Antibody substitutions against a DUF3299 domain-containing protein

The surface this antibody covers combines an acidic helical stretch, a short strand bearing aromatic side chains, and neighbouring loops. It belongs to a DUF3299 domain-containing protein from Gammaproteobacteria, and the sequence may be just one domain. All structures and binding effects described here are inferred by computation, not observed in experiments.

Target: MIRIAHLSAMLIFFSLNSIVNAVASGYKATEEDFVRWENAWDSLIPPGTYDFVPKDFHFELLFNPTFQSQLDEAGKVIDPSLEGQSVEIAGFMVPIEVRGEKVSQFLLVPEAGQCIHVPPPPLNQTLLVDTTTAPTPLRDLYQPIIVSGRLSVGSQSFDIADSGYSLVASEITTLNLGEDMIPVVPGADGDR

Starting antibody Fv: VH: DVQLKQSGSSLVQPSQSLSVTCTVSGFSLNVYAVHWVRQSPGKGLEWLGVINRHDIRLYNAAFISRLSITKDNSKSQVFFKMNSLQARDTAIYYCARDLRPLRFSGDMLYWGQGTSVTVSS VL: DIQVTQTPSSLSASLGGKVTITCKTSQDISDNLAWYQHKPGKGPRLLIHYASILQPGIPSRFSGSGSGRDYSFSISNLEPEDIATYYCLQTSREPTFGGGTKLEIK

Computed backbone of the complex, before any changes:
């Protein structure tokens, strides 16, 4: 069931884009890895949650208040059966608790700048990450990372966003983006 | 090496249909969206539509009643069909890969060679 | 839905000179604007996205600026290879190209 990812991709099509100009040393991903990580984000959405979205999509529908309300409600739907599953997923760090130069708790979000420069992702596309077992340096909000761990299901609210899932990180790795895979990031070099 | 290879030029009679196949290599249709754009002498470049990695299709409102974009991921092919062609539909038709993987942006980085379509009387 | 007005429609300039092309939109597009170069017999070439971000491999003599509803594109130190038609594209809503600017070098 991959129908739910359809909407997430379309919604981001017309929102602010994120740019990663610097690629830190780290894991260099394949195209197959990107599909796998995106499928991990998709798996957080219960099957059928976005069945109301038409396959032949008209742009003006995104601005319809009734449809926006349906999207908002769909974004709150979580899957309790995912409790305890192992996941590997790529995204961006939004720090919640920082100790020195290390992060003890952060939100993982699918797009750079979410919660900071642009609205937060839906509740079912936000992970609360505990780094107690895999201490990690603070990352720039535009630096993509790969997080592995066991998923816990349950909503938590923060000033900047709500999350429907959490995990204790077993591994956090810097993601190395190739030239052809560099995403567009708004405002990264806007003053140059 | 990213490539988008398009089916060849067409001479089409008025009210008939246009079909163009875009065969891609160097990237997967599971990862990138593919756009269709045409260039006509009277209007320059016009965006026609897009199909994303999950088969969601967004069409230019002016063309939605006569345009169909589909794909076959296993064959690395995107199919463009436009019905009820008229003389003003004479143009060069392009397929193009979105700039962004996965979550497409609407910007277009790699382009096909173009398919010249002439609608004659 | 969003109207894109690109000016001028044609432009003539000297080698080594500078030209500026503008795009105005009917609504605020929050920097969701790209610039393309189009030469006969080839597909368009993406030069700039997000109003001012230069694509890798594009010479720095190409630049973009602007915000809101008013955007500009400039080429400095004009070279013979710059003879082309240039288009802006807004992507805040349904993608819409400007009318194009045909650049000639005298």
């Amino acid at each position: 069931m991959i129908r739910i990812a359809h909407l997430s991709a379309m919604l981001i099509f017309f929102s602010l884009n994120s740019i990663v100009n610097a690629v830190a040393s780290g894991y260099k991903a394949t195209e197959e890895d990107f599909v796998r990580w995106e499928n991990a984000w998709d798996s957080l959405i219960p099957p059928g949650t976005y069945d109301f979205v038409p396959k032949d999509f008209h742009f003006e529908l995104l601005f319809n208040p009734t449809f926006q309300s349906q999207l908002d409600e769909a974004g709150k739907v979580i899957d309790p059966s995912l409790e305890g599953q192992s996941v590997e997923i790529a995204g961006f760090m939004v720090p919640i608790e920082v100790r020195g130069e290390k992060v003890s708790q952060f939100l993982l979000v699918p797009e750079a700048g979410q919660c900071i420069h642009v609205p937060p992702p839906p509740l079912n596309q936000t992970l609360l990450v505990d780094t107690t077992t895999a201490p990690t340096p603070l990352r720039d909000l535009y630096q993509p990372i790969i997080v592995s761990g066991r998923l816990s299901v349950g909503s938590q609210s923060f000033d900047i966003a709500d999350s429907g899932y959490s995990l204790v990180a077993s591994e956090i790795t810097t993601l190395n983006l190739g030239e052809d895979m560099i995403p567009v990031v708004p405002g990264a070099d806007g003053d140059r | 090496d990213v490539q988008l290879k398009q089916s060849g030029s067409s001479l089409v009679q008025p009210s008939q249909s246009l079909s163009v196949t875009c065969t891609v290599s160097g990237f997967s249709l599971n990862v990138y969206a593919v756009h269709w754009v045409r260039q006509s002498p009277g209007k320059g470049l016009e965006w026609l539509g897009v199909i994303n990695r999950h088969d969601i299709r967004l069409y230019n409102a002016a063309f939605i009643s006569r345009l169909s974009i589909t794909k076959d991921n296993s064959k690395s092919q995107v199919f463009f069909k436009m019905n009820s062609l008229q003389a003003r539909d004479t143009a060069i038709y392009y397929c193009a890969r979105d700039l962004r993987p996965l979550r497409f942006s609407g910007d277009m980085l790699y382009w096909g060679q173009g398919t010249s379509v002439t609608v004659s009387s | 839905d969003i109207q894109v007005t690109q000016t001028p429609s044609s432009l003539s300039a000297s080698l080594g000179g500078k030209v500026t092309i503008t795009c105005k939109t009917s609504q605020d597009i929050s920097d969701n604007l790209a610039w393309y170069q189009h030469k006969p017999g080839k597909g368009p070439r993406l030069l700039i996205h997000y109003a001012s971000i230069l694509q890798p491999g594009i010479p720095s003599r190409f630049s973009g600026s602007g915000s809101g509803r008013d955007y500009s594109f400039s080429i400095s130190n004009l070279e013979p290879e710059d003879i082309a038609t240039y288009y802006c594209l807004q992507t805040s809503r349904e993608p819409t190209f400007g009318g194009g600017t045909k650049l000639e070098i005298k």

Heavy- and light-chain residues carry the prefixes H: and L:, numbered sequentially along each chain; target residues have no prefix. Each round modifies the incumbent, the best design so far, and is compared with it. Substitutions come in pairs, so an outcome belongs to both.

1. H:Leu58Phe and H:Tyr59His alter CDR-H2, where the leucine packs against the target strand at Phe57, His58 and Phe59, and the tyrosine against Asp56. Predicted affinity falls, and both are dropped. The variant has no reliable modelled pose, so crowding by the new phenyl ring is only a guess.

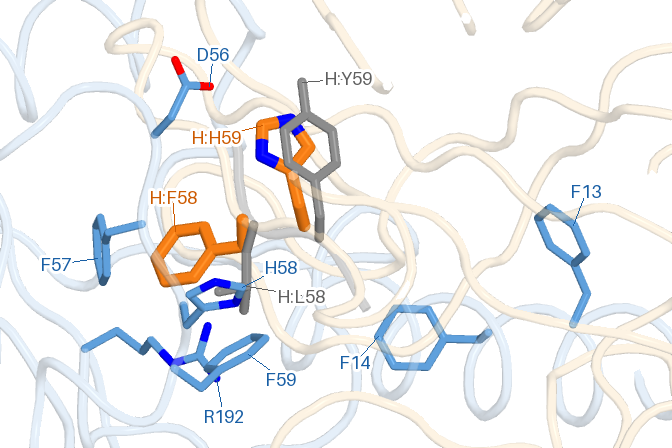
H:Leu58Phe and H:Tyr59His near target Asp56, Phe57, His58 and Phe59, with old side chains gray, new ones orange and target residues blue. Only one of the repeated predictions is pictured each time, with dashes for its possible hydrogen bonds; some don't hold up in repeat predictions, and the text doesn't count them.

2. L:His49Val replaces a framework residue that grazes Ile19, and L:Ser92Val a CDR-L3 residue that grazes Phe59. The calculation disfavors the pair, so the starting design stays. Its placement is too uncertain to read contacts from, and the faint original ones explain little.

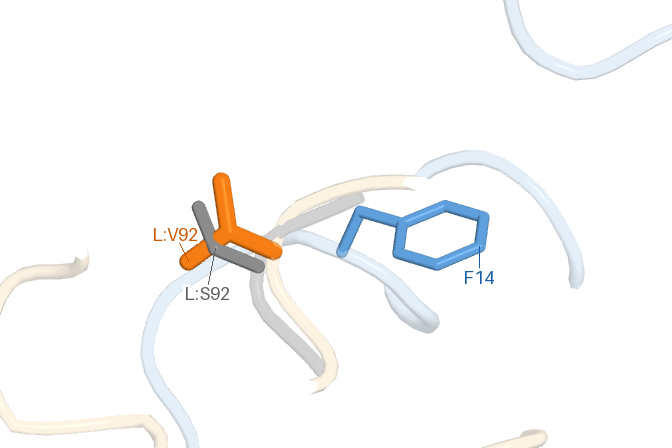
L:Ser92Val near Phe14, with the variant laid onto the earlier design's pose.

3. H:His54Val changes a CDR-H2 residue hydrogen-bonded to Lys55 through backbone, while L:Glu94Trp changes a CDR-L3 residue resting on Phe59. This variant comes out behind in the prediction and is discarded. Tryptophan may be too bulky here, but without a trustworthy pose the cause remains open.

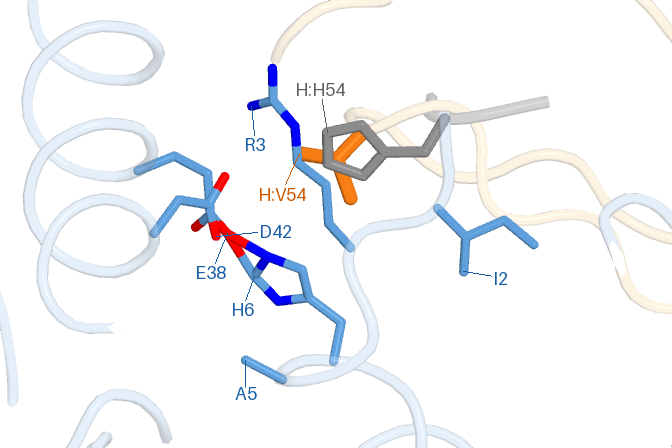
H:His54Val with Arg3, His6, Glu38 and Asp42.

4. H:Leu58Ile revisits the contact with Phe57, His58 and Phe59, and H:Leu102Val shortens a CDR-H3 residue lying on helical Phe34 and Glu38. Predicted affinity rises sharply, making this the incumbent. H:Ile58 keeps its partners, and H:Val102 adds Val35. In the shifted pose, H:Pro101 reaches Phe34, H:Arg103 packs against Glu38 and L:Ile53 meets Val184, although H:Arg53 loses its salt bridge to Glu38. The compact valine plausibly lets the loop sit closer to the helix.

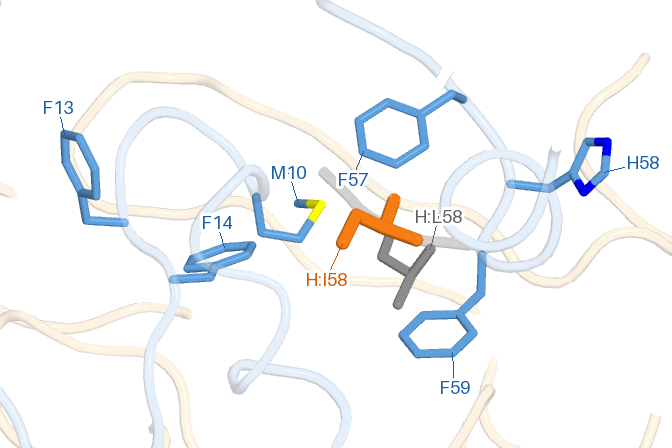
H:Leu58Ile beside Phe57, His58 and Phe59.

5. H:Arg57Asn replaces a CDR-H2 residue that pairs its backbone with Lys55 and Phe57 and forms a salt bridge with Asp56. H:Ser105Arg enlarges a CDR-H3 residue with no lasting contact. The pair is disfavored by the calculation and set aside. Asparagine keeps the backbone pairing and hydrogen-bonds to Asp56. The pose moves, and H:Arg105 takes up Val184 as L:Ile53 loses it. Either that rearrangement or the missing salt bridge could be responsible.

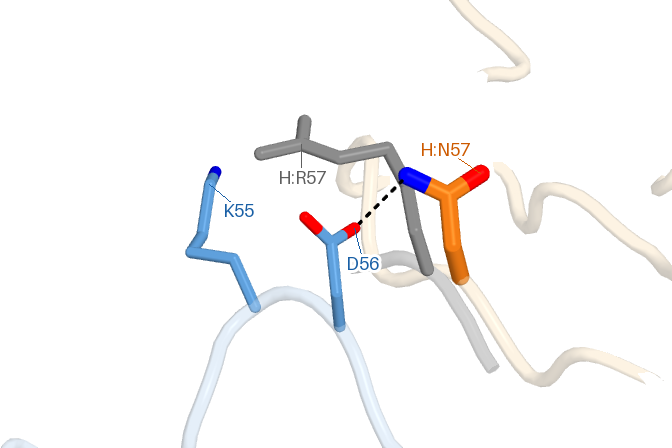
H:Arg57Asn beside Lys55 and Asp56.

6. H:Asn52Asp adds a charge in CDR-H2, where asparagine brushes Leu11, and L:Glu94Gln removes one against Phe59. The variant comes out ahead in the prediction, and both are kept. H:Asp52 only skims His6 and L:Gln94 stays on Phe59, but H:Ile56 gains Ile4 and H:Phe104 gains Met10. A neutral amide may suit a phenyl ring near acidic Glu60 better than a carboxylate does.

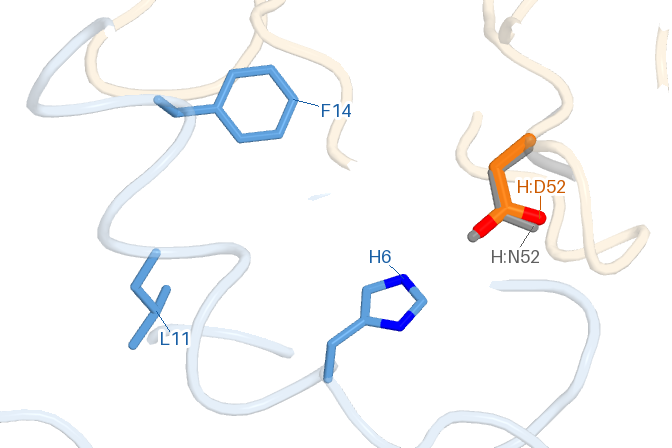
H:Asn52Asp with His6, Leu11 and Phe14.

7. H:Gly106Leu adds a side chain in CDR-H3, where glycine scarcely reaches Phe14. L:Ile53Arg replaces a CDR-L2 residue lying against Pro183, Val184 and Pro186. Predicted affinity rises, and this becomes the incumbent. H:Leu106 packs against Phe14 and Phe59, while L:Arg53 retains only Pro186. Elsewhere, H:Arg53 loses Glu38, H:Pro101 loses Met181 and H:Phe104 loses Phe14. Filling the space between aromatic rings with leucine may outweigh those losses.

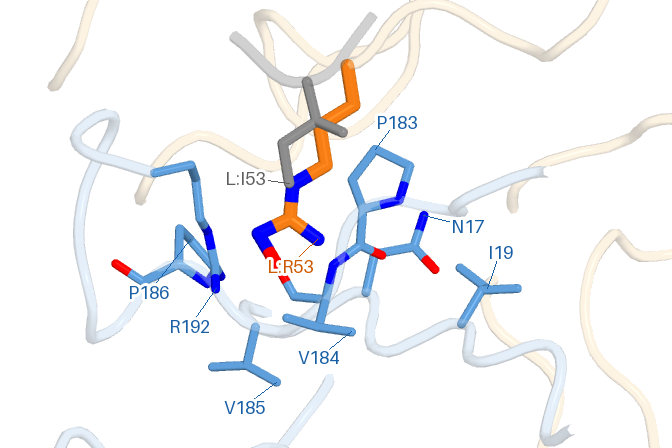
L:Ile53Arg near Pro183, Val184 and Pro186.

8. L:Asn32Arg changes a CDR-L1 residue that packs against Phe14 and hydrogen-bonds to its backbone; L:Ser92Tyr changes one that lightly touches Phe14 and Phe63. Predicted affinity is essentially unchanged, and the incumbent stands. With the pose shifted, arginine bonds to the Phe13 backbone instead, tyrosine merely brushes Phe63, and H:Leu106 loses Phe14. The larger side chains seem to rearrange contacts without net benefit.

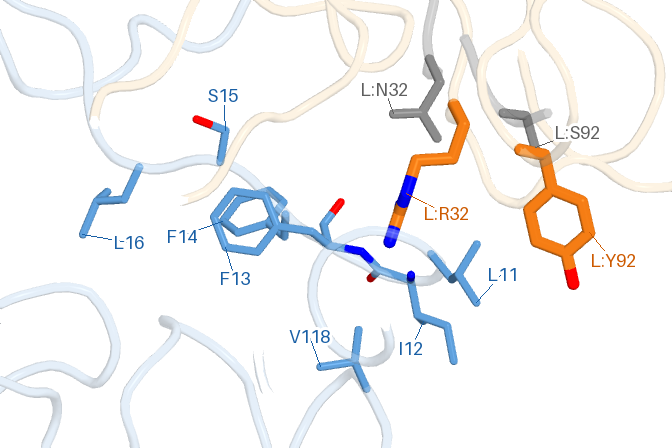
L:Asn32Arg and L:Ser92Tyr near Phe13, Phe14 and Ser15.

9. H:Val102Leu and L:Arg53Ile restore starting residues, replacing the valine on Phe34, Val35 and Glu38 and the arginine on Pro186. The calculation disfavors them, and neither is retained. Leucine misses Val35, and isoleucine now meets Asp189. The altered pose brings H:Arg103 against Glu111 but separates H:Pro101 from Phe34, H:Ile56 from Ile4 and H:Arg57's packing from Lys55. A longer residue at H:102 may unseat the loop.

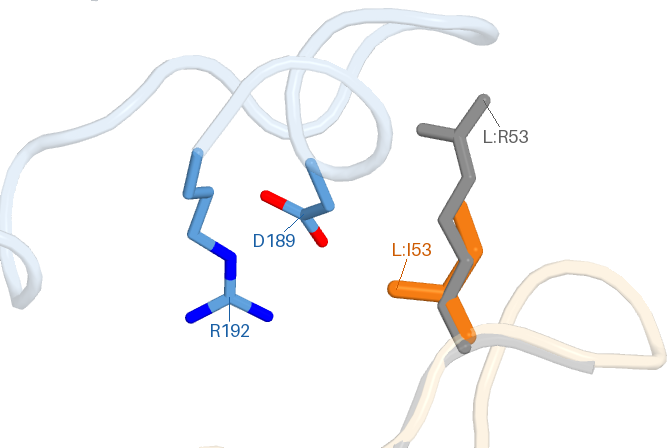
L:Arg53Ile near Asp189 and Arg192, with the old binder laid onto the new pose.

10. H:Ser28Arg replaces a CDR-H1 residue with a backbone hydrogen bond to Glu31, and H:Val102Leu again lengthens the residue on Phe34, Val35 and Glu38. Predicted affinity falls steeply, so both are dropped. Arginine forms salt bridges with Glu31 and Glu32, yet the pose shifts and leucine holds only Phe34. H:Pro101 loses Phe34, H:Leu106 loses Phe14, and H:Arg103 no longer packs against Glu38. Salt bridges at the rim, probably weakened by water, apparently cannot repay lost central packing.

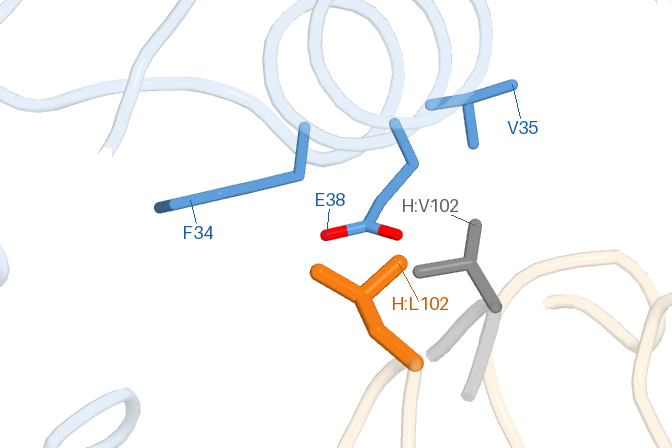
H:Val102Leu against Phe34, Val35 and Glu38.

11. H:Ile58Val trims the residue now packed against Phe57 and Phe59, and L:Gln94Glu returns a charge beside Phe59. The variant comes out behind in the prediction and is not adopted. Valine touches Phe57, His58 and Phe59, and glutamate stays on Phe59. However, H:Tyr59 loses its backbone bond to Phe59, and H:Arg57 stops packing against Lys55 and Asp56. Looser strand pairing or the restored charge could explain the decline.

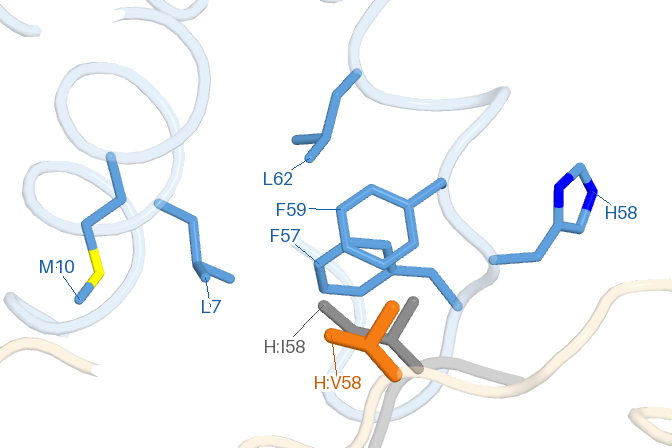
H:Ile58Val beside Phe57, His58 and Phe59.

12. H:Val102Tyr puts a ring where valine meets Phe34, Val35 and Glu38, and L:Tyr50Arg replaces a CDR-L2 residue skimming Leu16 and Pro186. The calculation strongly disfavors the pair, leaving the incumbent in place. Tyrosine keeps only Phe34, and arginine grazes Phe14. The displaced binder regains the salt bridge from H:Arg53 to Glu38, but H:Val31 leaves Glu31, H:Pro101 leaves Phe34 and H:Arg103 leaves His6. Bulk at H:102 is again a likely cause.

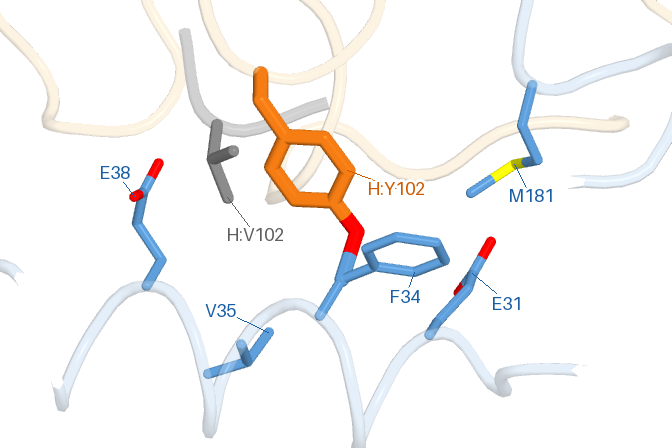
H:Val102Tyr against Phe34, Val35 and Glu38.

13. H:Phe104Tyr adds a hydroxyl to the CDR-H3 ring on Met10, while L:Tyr50Met replaces the light contact with Leu16 and Pro186. The prediction comes out about level, and neither is carried forward. Tyrosine only brushes His6, Leu7 and Met10, whereas methionine packs against Ser15. As the pose moves, H:Ile56 loses Ile4 and H:Leu106 loses Phe14. Gains and losses may cancel, though the contacts do not clearly show how.

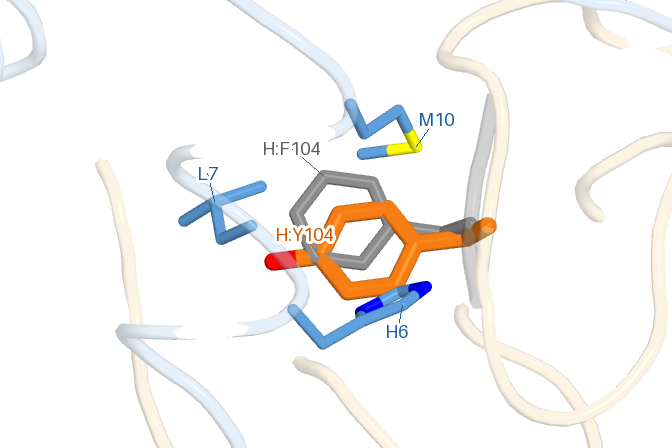
H:Phe104Tyr near His6, Leu7 and Met10.

14. H:Gly26Phe enlarges a CDR-H1 residue just touching Glu31. H:Arg57Leu replaces the arginine that pairs with the backbone of Lys55 and Phe57, packs against Lys55 and Asp56, and forms a salt bridge with Asp56. Predicted affinity hardly moves, so the incumbent remains. Phenylalanine finds no stable partner, while leucine preserves the backbone bonds and the packing against Asp56. H:Tyr59 gains His58 and H:Ile64 loses Phe57. The salt bridge thus looks dispensable, which weakens it as an explanation for round 5.

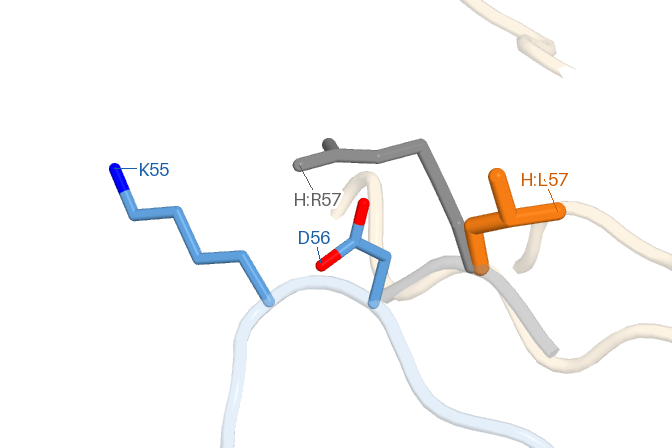
H:Arg57Leu beside Lys55 and Asp56.

15. H:Ser28Thr adds a methyl group at the backbone hydrogen bond to Glu31, and H:Arg53Lys changes the CDR-H2 residue that forms a salt bridge with Asp42. The variant comes out far behind in the prediction, and both are discarded. Threonine still hydrogen-bonds to Glu31, but lysine only grazes Glu38 and Asp42. The pose shifts, costing the packing of H:Ile56 on Ile4, H:Arg57 on Asp56 and H:Pro101 on Phe34. Lysine may lack the reach and bonding geometry of arginine, although threonine could share the blame.

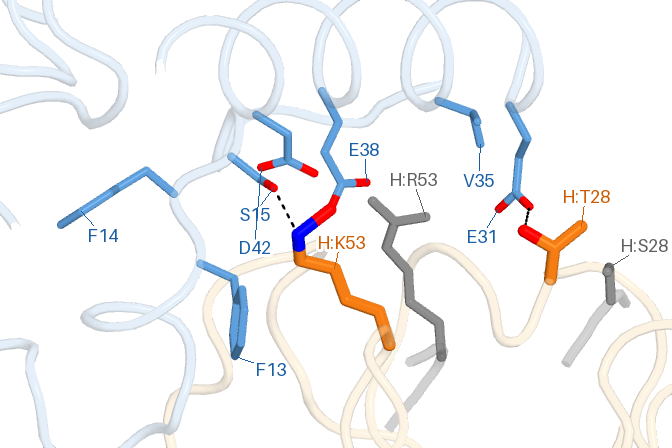
H:Arg53Lys and H:Ser28Thr with Glu31, Val35, Glu38 and Asp42.

The best design overall is the incumbent from round 7, carrying H:Asn52Asp, H:Leu58Ile, H:Leu102Val, H:Gly106Leu, L:Ile53Arg and L:Glu94Gln. It comes out far ahead of the start in the prediction, with a confidently modelled interface.

Final design: VH: DVQLKQSGSSLVQPSQSLSVTCTVSGFSLNVYAVHWVRQSPGKGLEWLGVIDRHDIRIYNAAFISRLSITKDNSKSQVFFKMNSLQARDTAIYYCARDLRPVRFSLDMLYWGQGTSVTVSS VL: DIQVTQTPSSLSASLGGKVTITCKTSQDISDNLAWYQHKPGKGPRLLIHYASRLQPGIPSRFSGSGSGRDYSFSISNLEPEDIATYYCLQTSRQPTFGGGTKLEIK

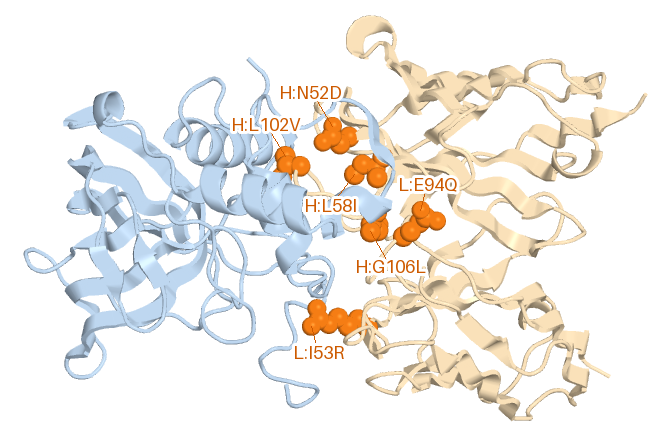
The whole final complex, with the target pale blue, the binder pale orange and side chains that differ from the start as orange spheres.

On the target's helix, the predictions favor compact hydrophobic packing: valine at H:102 against Phe34, Val35 and Glu38, with H:Pro101 alongside. Arginines meet the surrounding acids, H:Arg53 at Asp42, H:Arg100 at Glu111, and H:Arg103 at Glu38 and Glu111, though only the first was varied. Along the strand, the favored designs pair the backbones of H:57 and H:59 with Lys55, Phe57 and Phe59, and place isoleucine at H:58; the charge at H:57 appears optional. Around Phe59, they use leucine at H:106, which also reaches Phe14, and neutral glutamine at L:94.

The calculations argue against variants with leucine or tyrosine at H:102, phenylalanine or valine at H:58, tryptophan or glutamate at L:94, lysine at H:53, or a larger residue at H:28, although each was tested only alongside another substitution. Above all, they favor preserving the packing on the helix and the backbone pairing along the strand over adding contacts at the rim.